# Shaping a nanobody against a helix-turn-helix protein

The target is a helix-turn-helix domain protein from an unclassified Chloroflexota bacterium, and the sequence used here may be just one domain of it. The site spans two helical stretches and their neighboring loops, a surface that mixes charged and hydrophobic side chains.

Target sequence: MPQSMASDTSSKAHTPPSLDLYTVAETAAILSVSQKSVFAWIKEGLLPAIRIGPGQKLIRVRRKDLEEFIARQQFPAPNSRPK

The binder is a 121-residue nanobody, starting from this sequence: QVQLQESGGGLVQAGGSLRLSCAASRSISDFLAMNWYRQPPGMQRELVATITSSGFINYADSVKGRFTISRDRARNTVYLQMNSLKPEDTGVYYCNALLFNRATGSLVNYWGQGTQVTVSS

Predicted structure:
Amino acid sequence: MPQSMASDTSSKAHTPPSLDLYTVAETAAILSVSQKSVFAWIKEGLLPAIRIGPGQKLIRVRRKDLEEFIARQQFPAPNSRPK
Amino acid sequence: QVQLQESGGGLVQAGGSLRLSCAASRSISDFLAMNWYRQPPGMQRELVATITSSGFINYADSVKGRFTISRDRARNTVYLQMNSLKPEDTGVYYCNALLFNRATGSLVNYWGQGTQVTVSS
Repeated sequence: MPQSMASDTSSKAHTPPSLDLYTVAETAAILSVSQKSVFAWIKEGLLPAIRIGPGQKLIRVRRKDLEEFIARQQFPAPNSRPK
Repeated sequence: QVQLQESGGGLVQAGGSLRLSCAASRSISDFLAMNWYRQPPGMQRELVATITSSGFINYADSVKGRFTISRDRARNTVYLQMNSLKPEDTGVYYCNALLFNRATGSLVNYWGQGTQVTVSS
């Protein structure tokens, strides 16, 4: 069914980098924080990110990693909060 | 627009079990996450369980080991299996879906109507 699947892949939901990758600005909007906070968390290794494009200057956050980051913050691990 | 429909609430004795269902009007893979919240009588709504579109699952400490969130993508439905129920689990249980509209940059929460769970001692 490759021909019938052309519209499925042409819907581009799972293939284009922009659908599976968020910019720092989009990430900040989703998390309701400043872009500065997002950059800091990426630098500290708290929010996984990747670099793409020429010179690897474009920072992106994978949808999967952002979803997981959100889920962990809603239920903080025992060692990530004061007890 | 997104519509969420909960079902499966009811009256059960302590130690019993219930399974809640939440049917969505669109593909549940579109959401960043689907969640179960509960609102005990006279208290604030609290998050109980989450499942992300990639399948990452987490729970409130008060329900770990007793509740299980799961999904059926073909039916666009999320479930909450609640075992070993306690009177303190009594409340209205709400399904919630988190949608990021990339075109507008807006994060939107959708809520179901809620289903009552009553656990008698």

Residues are numbered sequentially along each chain, not by an antibody scheme. All structures and binding outcomes here are computed, not measured. Each mutant is compared with the parent sequence, meaning the best design so far.

## 1. What does an aromatic ring do at position 53?

Phenylalanine in place of the binder's Ser53, in CDR2, is predicted to diminish binding. The serine hydrogen-bonds to the target's Arg63 and Glu67, whereas the mutant has no reliable modelled pose. A bulky ring without a hydroxyl probably suits this charged spot poorly.

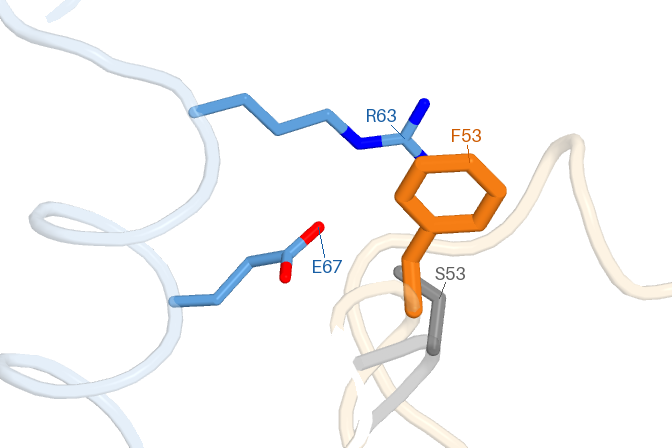
Phenylalanine in place of Ser53 beside Arg63 and Glu67, with the old side chain gray, the new one orange and target residues blue. In every panel, a dashed line is a polar contact in that particular model; only those that persist from model to model count as bonds in the text.

## 2. What happens when CDR1 and CDR3 change together?

With glutamine in place of Leu32, methionine in place of Phe100 and alanine in place of Arg102, predicted affinity falls sharply. In the parent sequence, all three lie against the target's Tyr22, and Arg102 forms a salt bridge with the target's Glu26. The mutant cannot be placed with confidence, and no single mutation can be blamed.

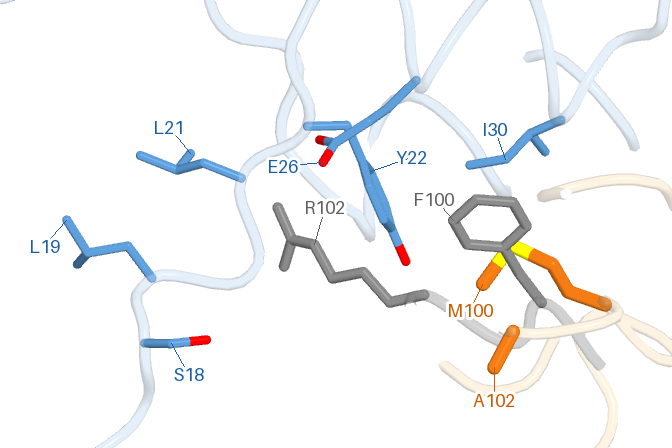
Alanine in place of Arg102 and methionine in place of Phe100, near the target's Leu21, Tyr22, Glu26 and Ile30.

## 3. How does tryptophan fare at position 105?

Predicted binding is reduced with tryptophan in place of Gly105 in CDR3. The glycine only grazes the target's Ala29, and the mutant's pose is uncertain. So large a side chain may crowd the target helix or disturb the binder's loop.

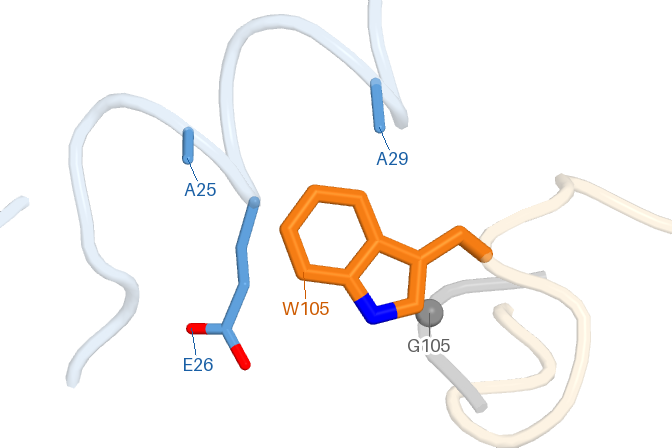
Tryptophan in place of Gly105, with the target's Ala25, Glu26 and Ala29.

## 4. Polar or hydrophobic at position 58?

Isoleucine in place of Asn58 in CDR2 is predicted to boost binding. Asparagine rests against the target's Phe75 alone, while isoleucine also reaches Ala71 and Arg72. A branched hydrocarbon plausibly fits this largely nonpolar patch better than an amide does. This mutant becomes the parent sequence.

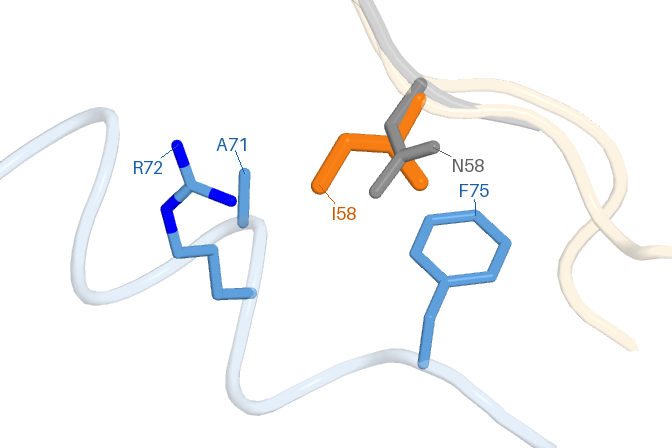
Isoleucine in place of Asn58 by the target's Ala71, Arg72 and Phe75, with the old binder overlaid on the new pose.

## 5. What does isoleucine do at position 56?

With isoleucine in place of Phe56 in CDR2, the binder is less likely to bind, by the model. The ring covers the target's Glu68, Ala71 and Arg72, but isoleucine keeps only Glu68. The binder's Ser54 gains a hydrogen bond to the target's Glu67, apparently too little to offset the lost coverage.

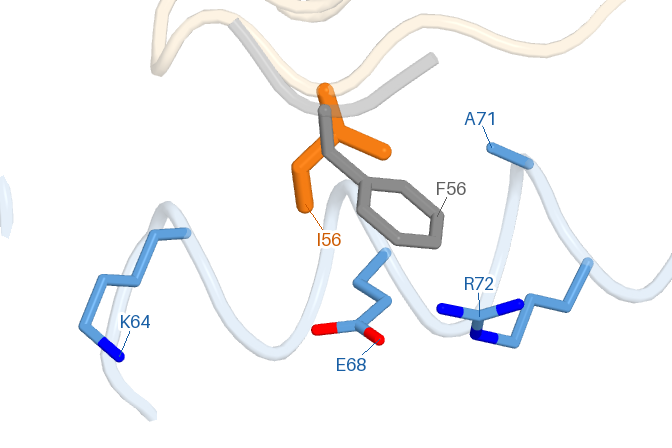
Isoleucine in place of Phe56, with the target's Lys64, Glu68, Ala71 and Arg72.

## 6. Does the side chain at position 29 matter?

Glycine in place of Ser29 in CDR1 leaves predicted binding essentially unchanged. Both residues hydrogen-bond to the target's Arg63 through their backbone, which likely makes the serine side chain dispensable. The parent sequence keeps its serine.

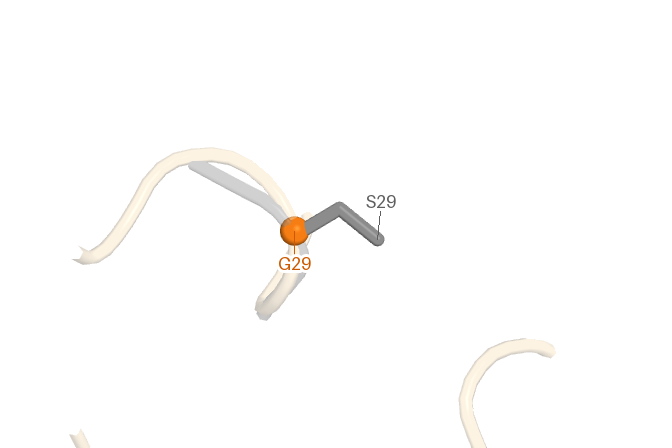
Glycine in place of Ser29, with no target residue close enough to draw.

## 7. What about a methyl group at position 105?

Predicted affinity holds about steady with alanine in place of Gly105, and the mutation is not kept. Like glycine, alanine just brushes the target's Ala29. Together with the tryptophan mutant, this suggests room for a small side chain but not a very large one.

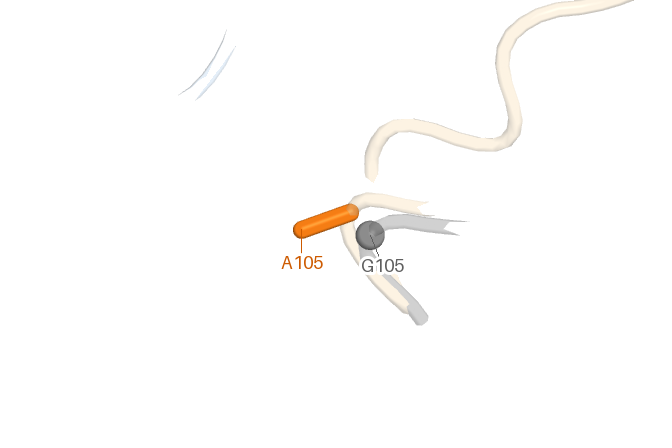
Alanine in place of Gly105, with no target residue near enough to be shown.

## 8. What does glycine do at position 30?

Predicted affinity falls with glycine in place of Asp30 in CDR1. The aspartate's backbone hydrogen-bonds to the target's Arg63, which the glycine hardly contacts. Added flexibility may let the backbone drift, and losing a negative charge near arginine could also matter.

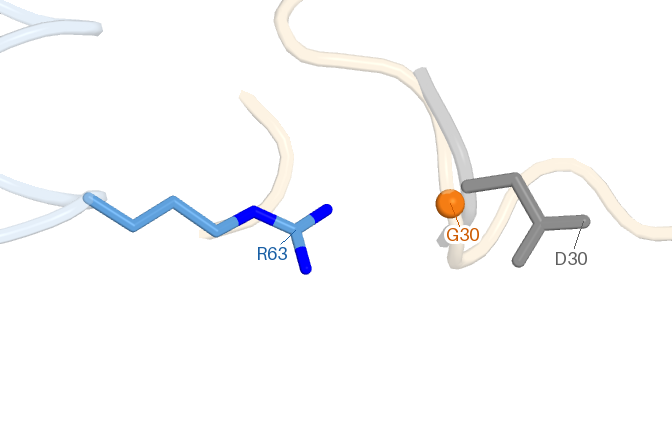
Glycine in place of Asp30, next to the target's Arg63.

## 9. How do mutations at 54, 56 and 98 combine?

Aspartate in place of Ser54, tyrosine in place of Phe56 and phenylalanine in place of Leu98 are together predicted to diminish binding greatly. In the parent sequence, Ser54's backbone bonds to the target's Glu67, Phe56 lies along the same helix, and Leu98 in CDR3 skims the target's Ile70. No dependable pose emerges for the mutant. Aspartate might be repelled by the target's Glu67 and Glu68, but the three effects cannot be separated.

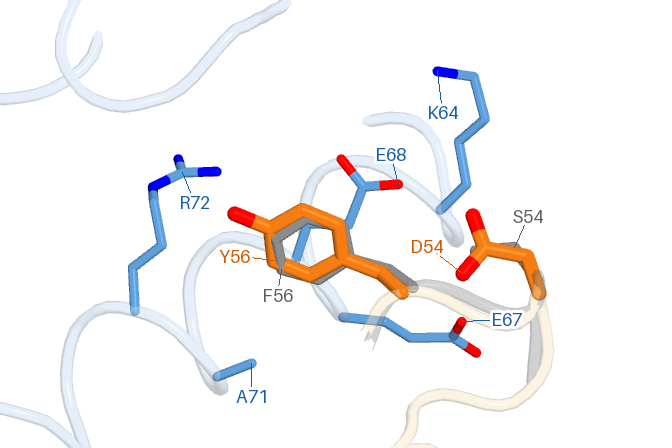
Aspartate in place of Ser54 and tyrosine in place of Phe56, near the target's Lys64, Glu67, Glu68 and Arg72.

## 10. Arginine or serine at position 102?

Serine in place of Arg102 makes the binder far less likely to bind, by the model. This CDR3 arginine lies against the target's Leu19 and Tyr22, hydrogen-bonds to the backbone of Leu21 and pairs with Glu26. Serine has neither the reach nor the charge, which probably explains why the mutant finds no convincing pose. Losing this arginine could also have been enough to undo mutant 2.

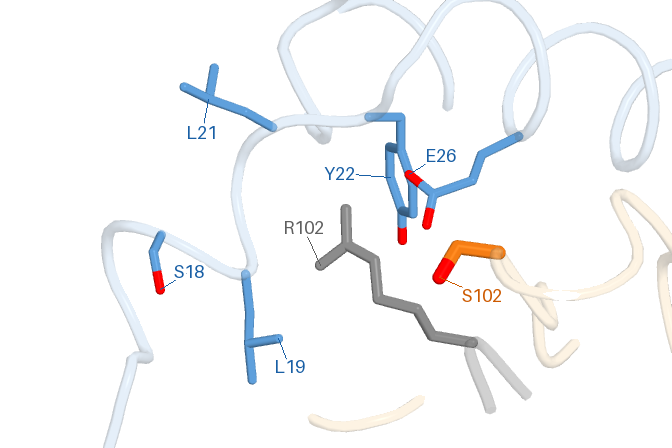
Serine in place of Arg102, overlaid on the earlier pose, with the target's Leu19, Leu21, Tyr22 and Glu26.

## 11. How do mutations at 56, 106 and 107 combine?

With tyrosine in place of Phe56, glutamate in place of Ser106 and arginine in place of Leu107, predicted binding is improved. In CDR3, Leu107 scarcely meets the target's Ile30, while arginine lies against it and hydrogen-bonds to its backbone and to the target's Ser32. Tyr56 covers the target's Glu68 and Ala71, though not Arg72 here, and position 106 makes no lasting contact before or after. Elsewhere, the binder's Leu32 now meets the target's Arg63, and its Asn35 bonds to the target's Gln74.

Arg107 is a plausible contributor, but it is not tested alone. All three mutations pass into the parent sequence.

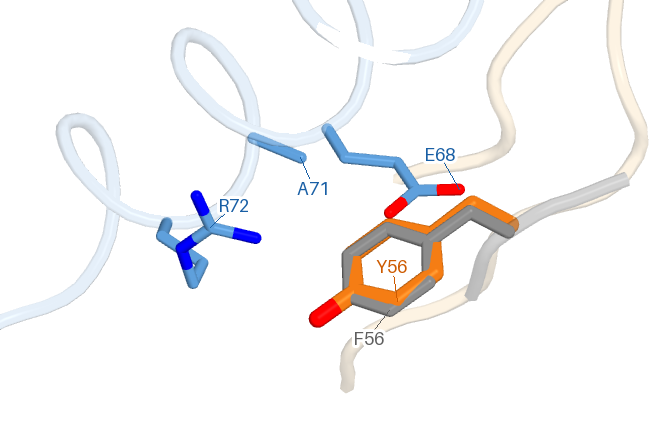
Tyrosine in place of Phe56, with the target's Glu68, Ala71 and Arg72.

## 12. What do charges in CDR2 do alongside a CDR1 mutation?

Predicted affinity drops steeply with tyrosine in place of Phe31, lysine in place of Ser54 and glutamate in place of Tyr56. Beforehand, Phe31's backbone bonds to the target's Arg63, Ser54 contacts its Lys64 and Glu67, and Tyr56 covers its Glu68 and Ala71. The mutant's placement is unresolved. Each new charge could face a like charge, lysine near Lys64 and glutamate near Glu68, though neither is isolated as the cause.

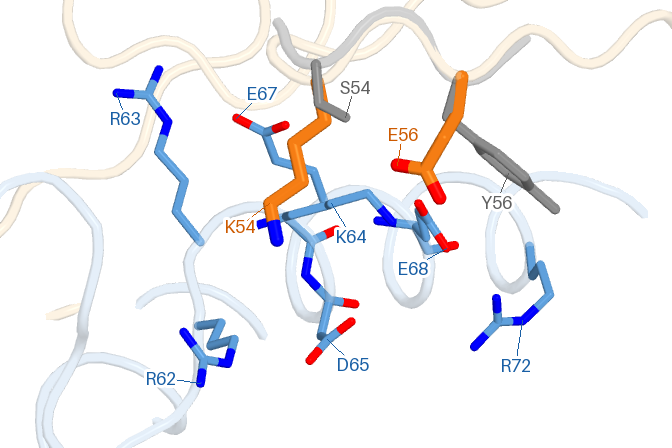
Lysine in place of Ser54 and glutamate in place of Tyr56, overlaid on the earlier pose near the target's Lys64, Glu67, Glu68 and Arg72.

## 13. How does an amide fare at position 56?

Asparagine in place of Tyr56 is predicted to diminish binding. It keeps contact with the target's Glu68 but gives up Ala71. The binder's Ser53 also loses its hydrogen bond to the target's Glu67, although Thr50 gains one to the target's Gln74. As with isoleucine, the smaller side chain seems unable to span the helix surface as a ring does.

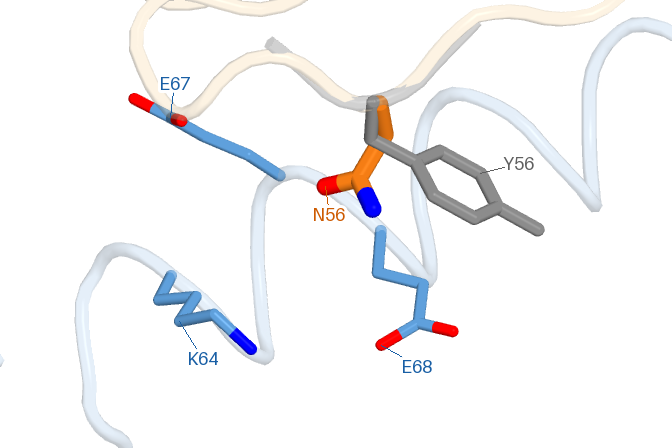
Asparagine in place of Tyr56 near the target's Lys64, Glu67 and Glu68, with the old binder overlaid on the new pose.

## 14. Alanine or valine at position 33?

Predicted affinity rises with valine in place of Ala33 in CDR1. Alanine has no consistent target contact, whereas valine reaches the target's Ile70, probably filling a small hydrophobic gap. The binder's Thr50 also trades its contact with the target's Phe75 for a hydrogen bond to Gln74. Valine joins the parent sequence.

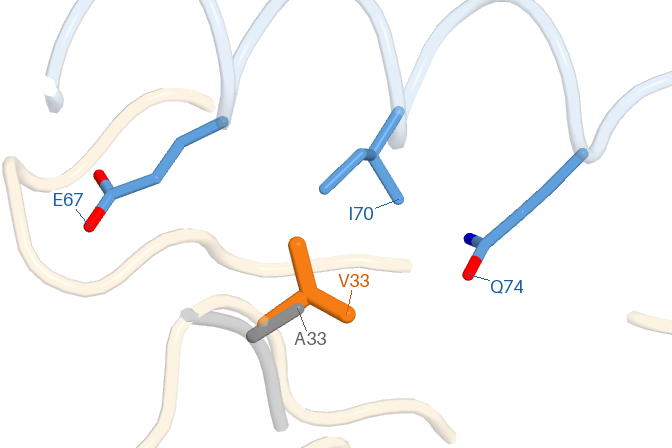
Valine in place of Ala33, with the target's Glu67, Ile70 and Gln74.

## 15. What does histidine do at position 54?

With histidine in place of Ser54, predicted binding is about unchanged, so serine stays. Histidine preserves the backbone bond to the target's Glu67, touches Lys64 and Glu68, and adds hydrogen bonds to both glutamates. The contacts do not explain why this brings no gain.

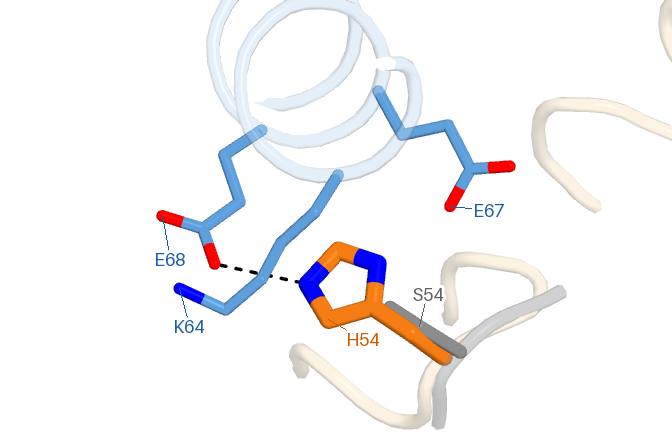
Histidine in place of Ser54, with the target's Lys64, Glu67 and Glu68.

## 16. Which ring suits position 100?

Tryptophan in place of Phe100 in CDR3 makes the binder about as likely to bind, by the model, and is not adopted. Phenylalanine touches the target's Tyr22, Glu26, Ala29 and Ile30. Tryptophan retains only the last two, and the binder's Leu32 loses contact with Ile30. Covering Ala29 and Ile30 may be this position's main job.

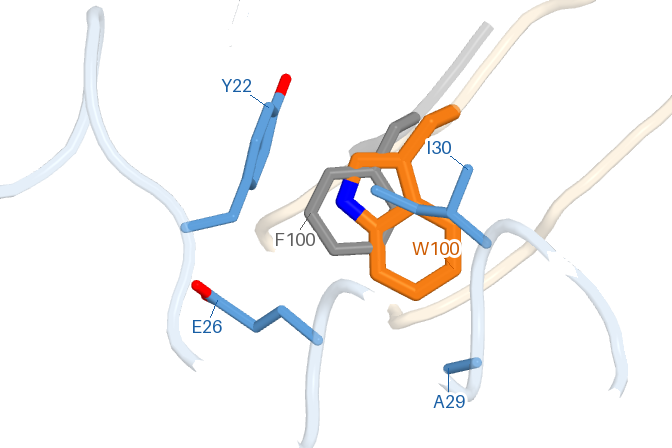
Tryptophan in place of Phe100, with the target's Tyr22, Glu26, Ala29 and Ile30.

## What does this target want from a binder?

The best design is mutant 14, which carries Val33, Tyr56, Ile58, Glu106 and Arg107. Its predicted binding is greatly improved over the starting design, and its interface is modelled with confidence.

Final sequence: QVQLQESGGGLVQAGGSLRLSCAASRSISDFLVMNWYRQPPGMQRELVATITSSGYIIYADSVKGRFTISRDRARNTVYLQMNSLKPEDTGVYYCNALLFNRATGERVNYWGQGTQVTVSS

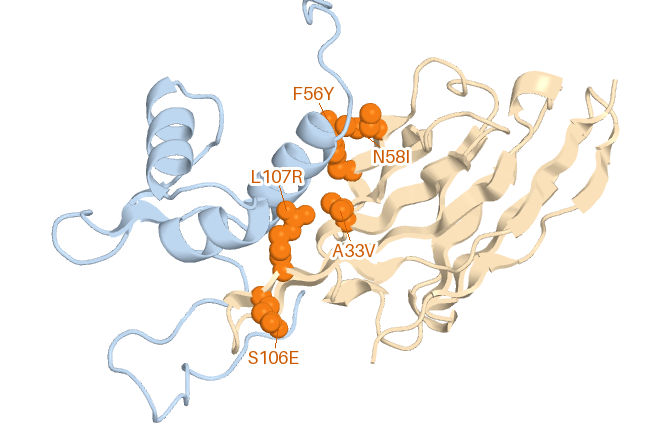
The final complex, with the target pale blue, the binder pale orange and side chains that differ from the start as orange spheres.

Along the target's later helix, the predictions favor hydrophobic coverage: valine at binder position 33 against Ile70, isoleucine at 58 against Ala71 and Phe75, and an aromatic ring at 56. In the final model, Tyr56 spans the target's Glu68, Ala71 and Arg72 and hydrogen-bonds to Arg72. Beside these, they favor the small, polar Ser53 for the target's Arg63 and Glu67, with the CDR1 backbone also bonding to Arg63.

At the earlier helix, they favor Arg102 paired with the target's Glu26, and either phenylalanine or tryptophan at 100 over the target's Ala29 and Ile30. Arg107 adds a hydrogen bond to Ile30's backbone, though its individual worth is untested.

The predictions argue against shortening Arg102, losing the ring at 56, placing large rings at 53 or 105, and putting glycine at 30. Charged residues at 54 appear only in combinations with much lower predicted affinity, so they warrant caution.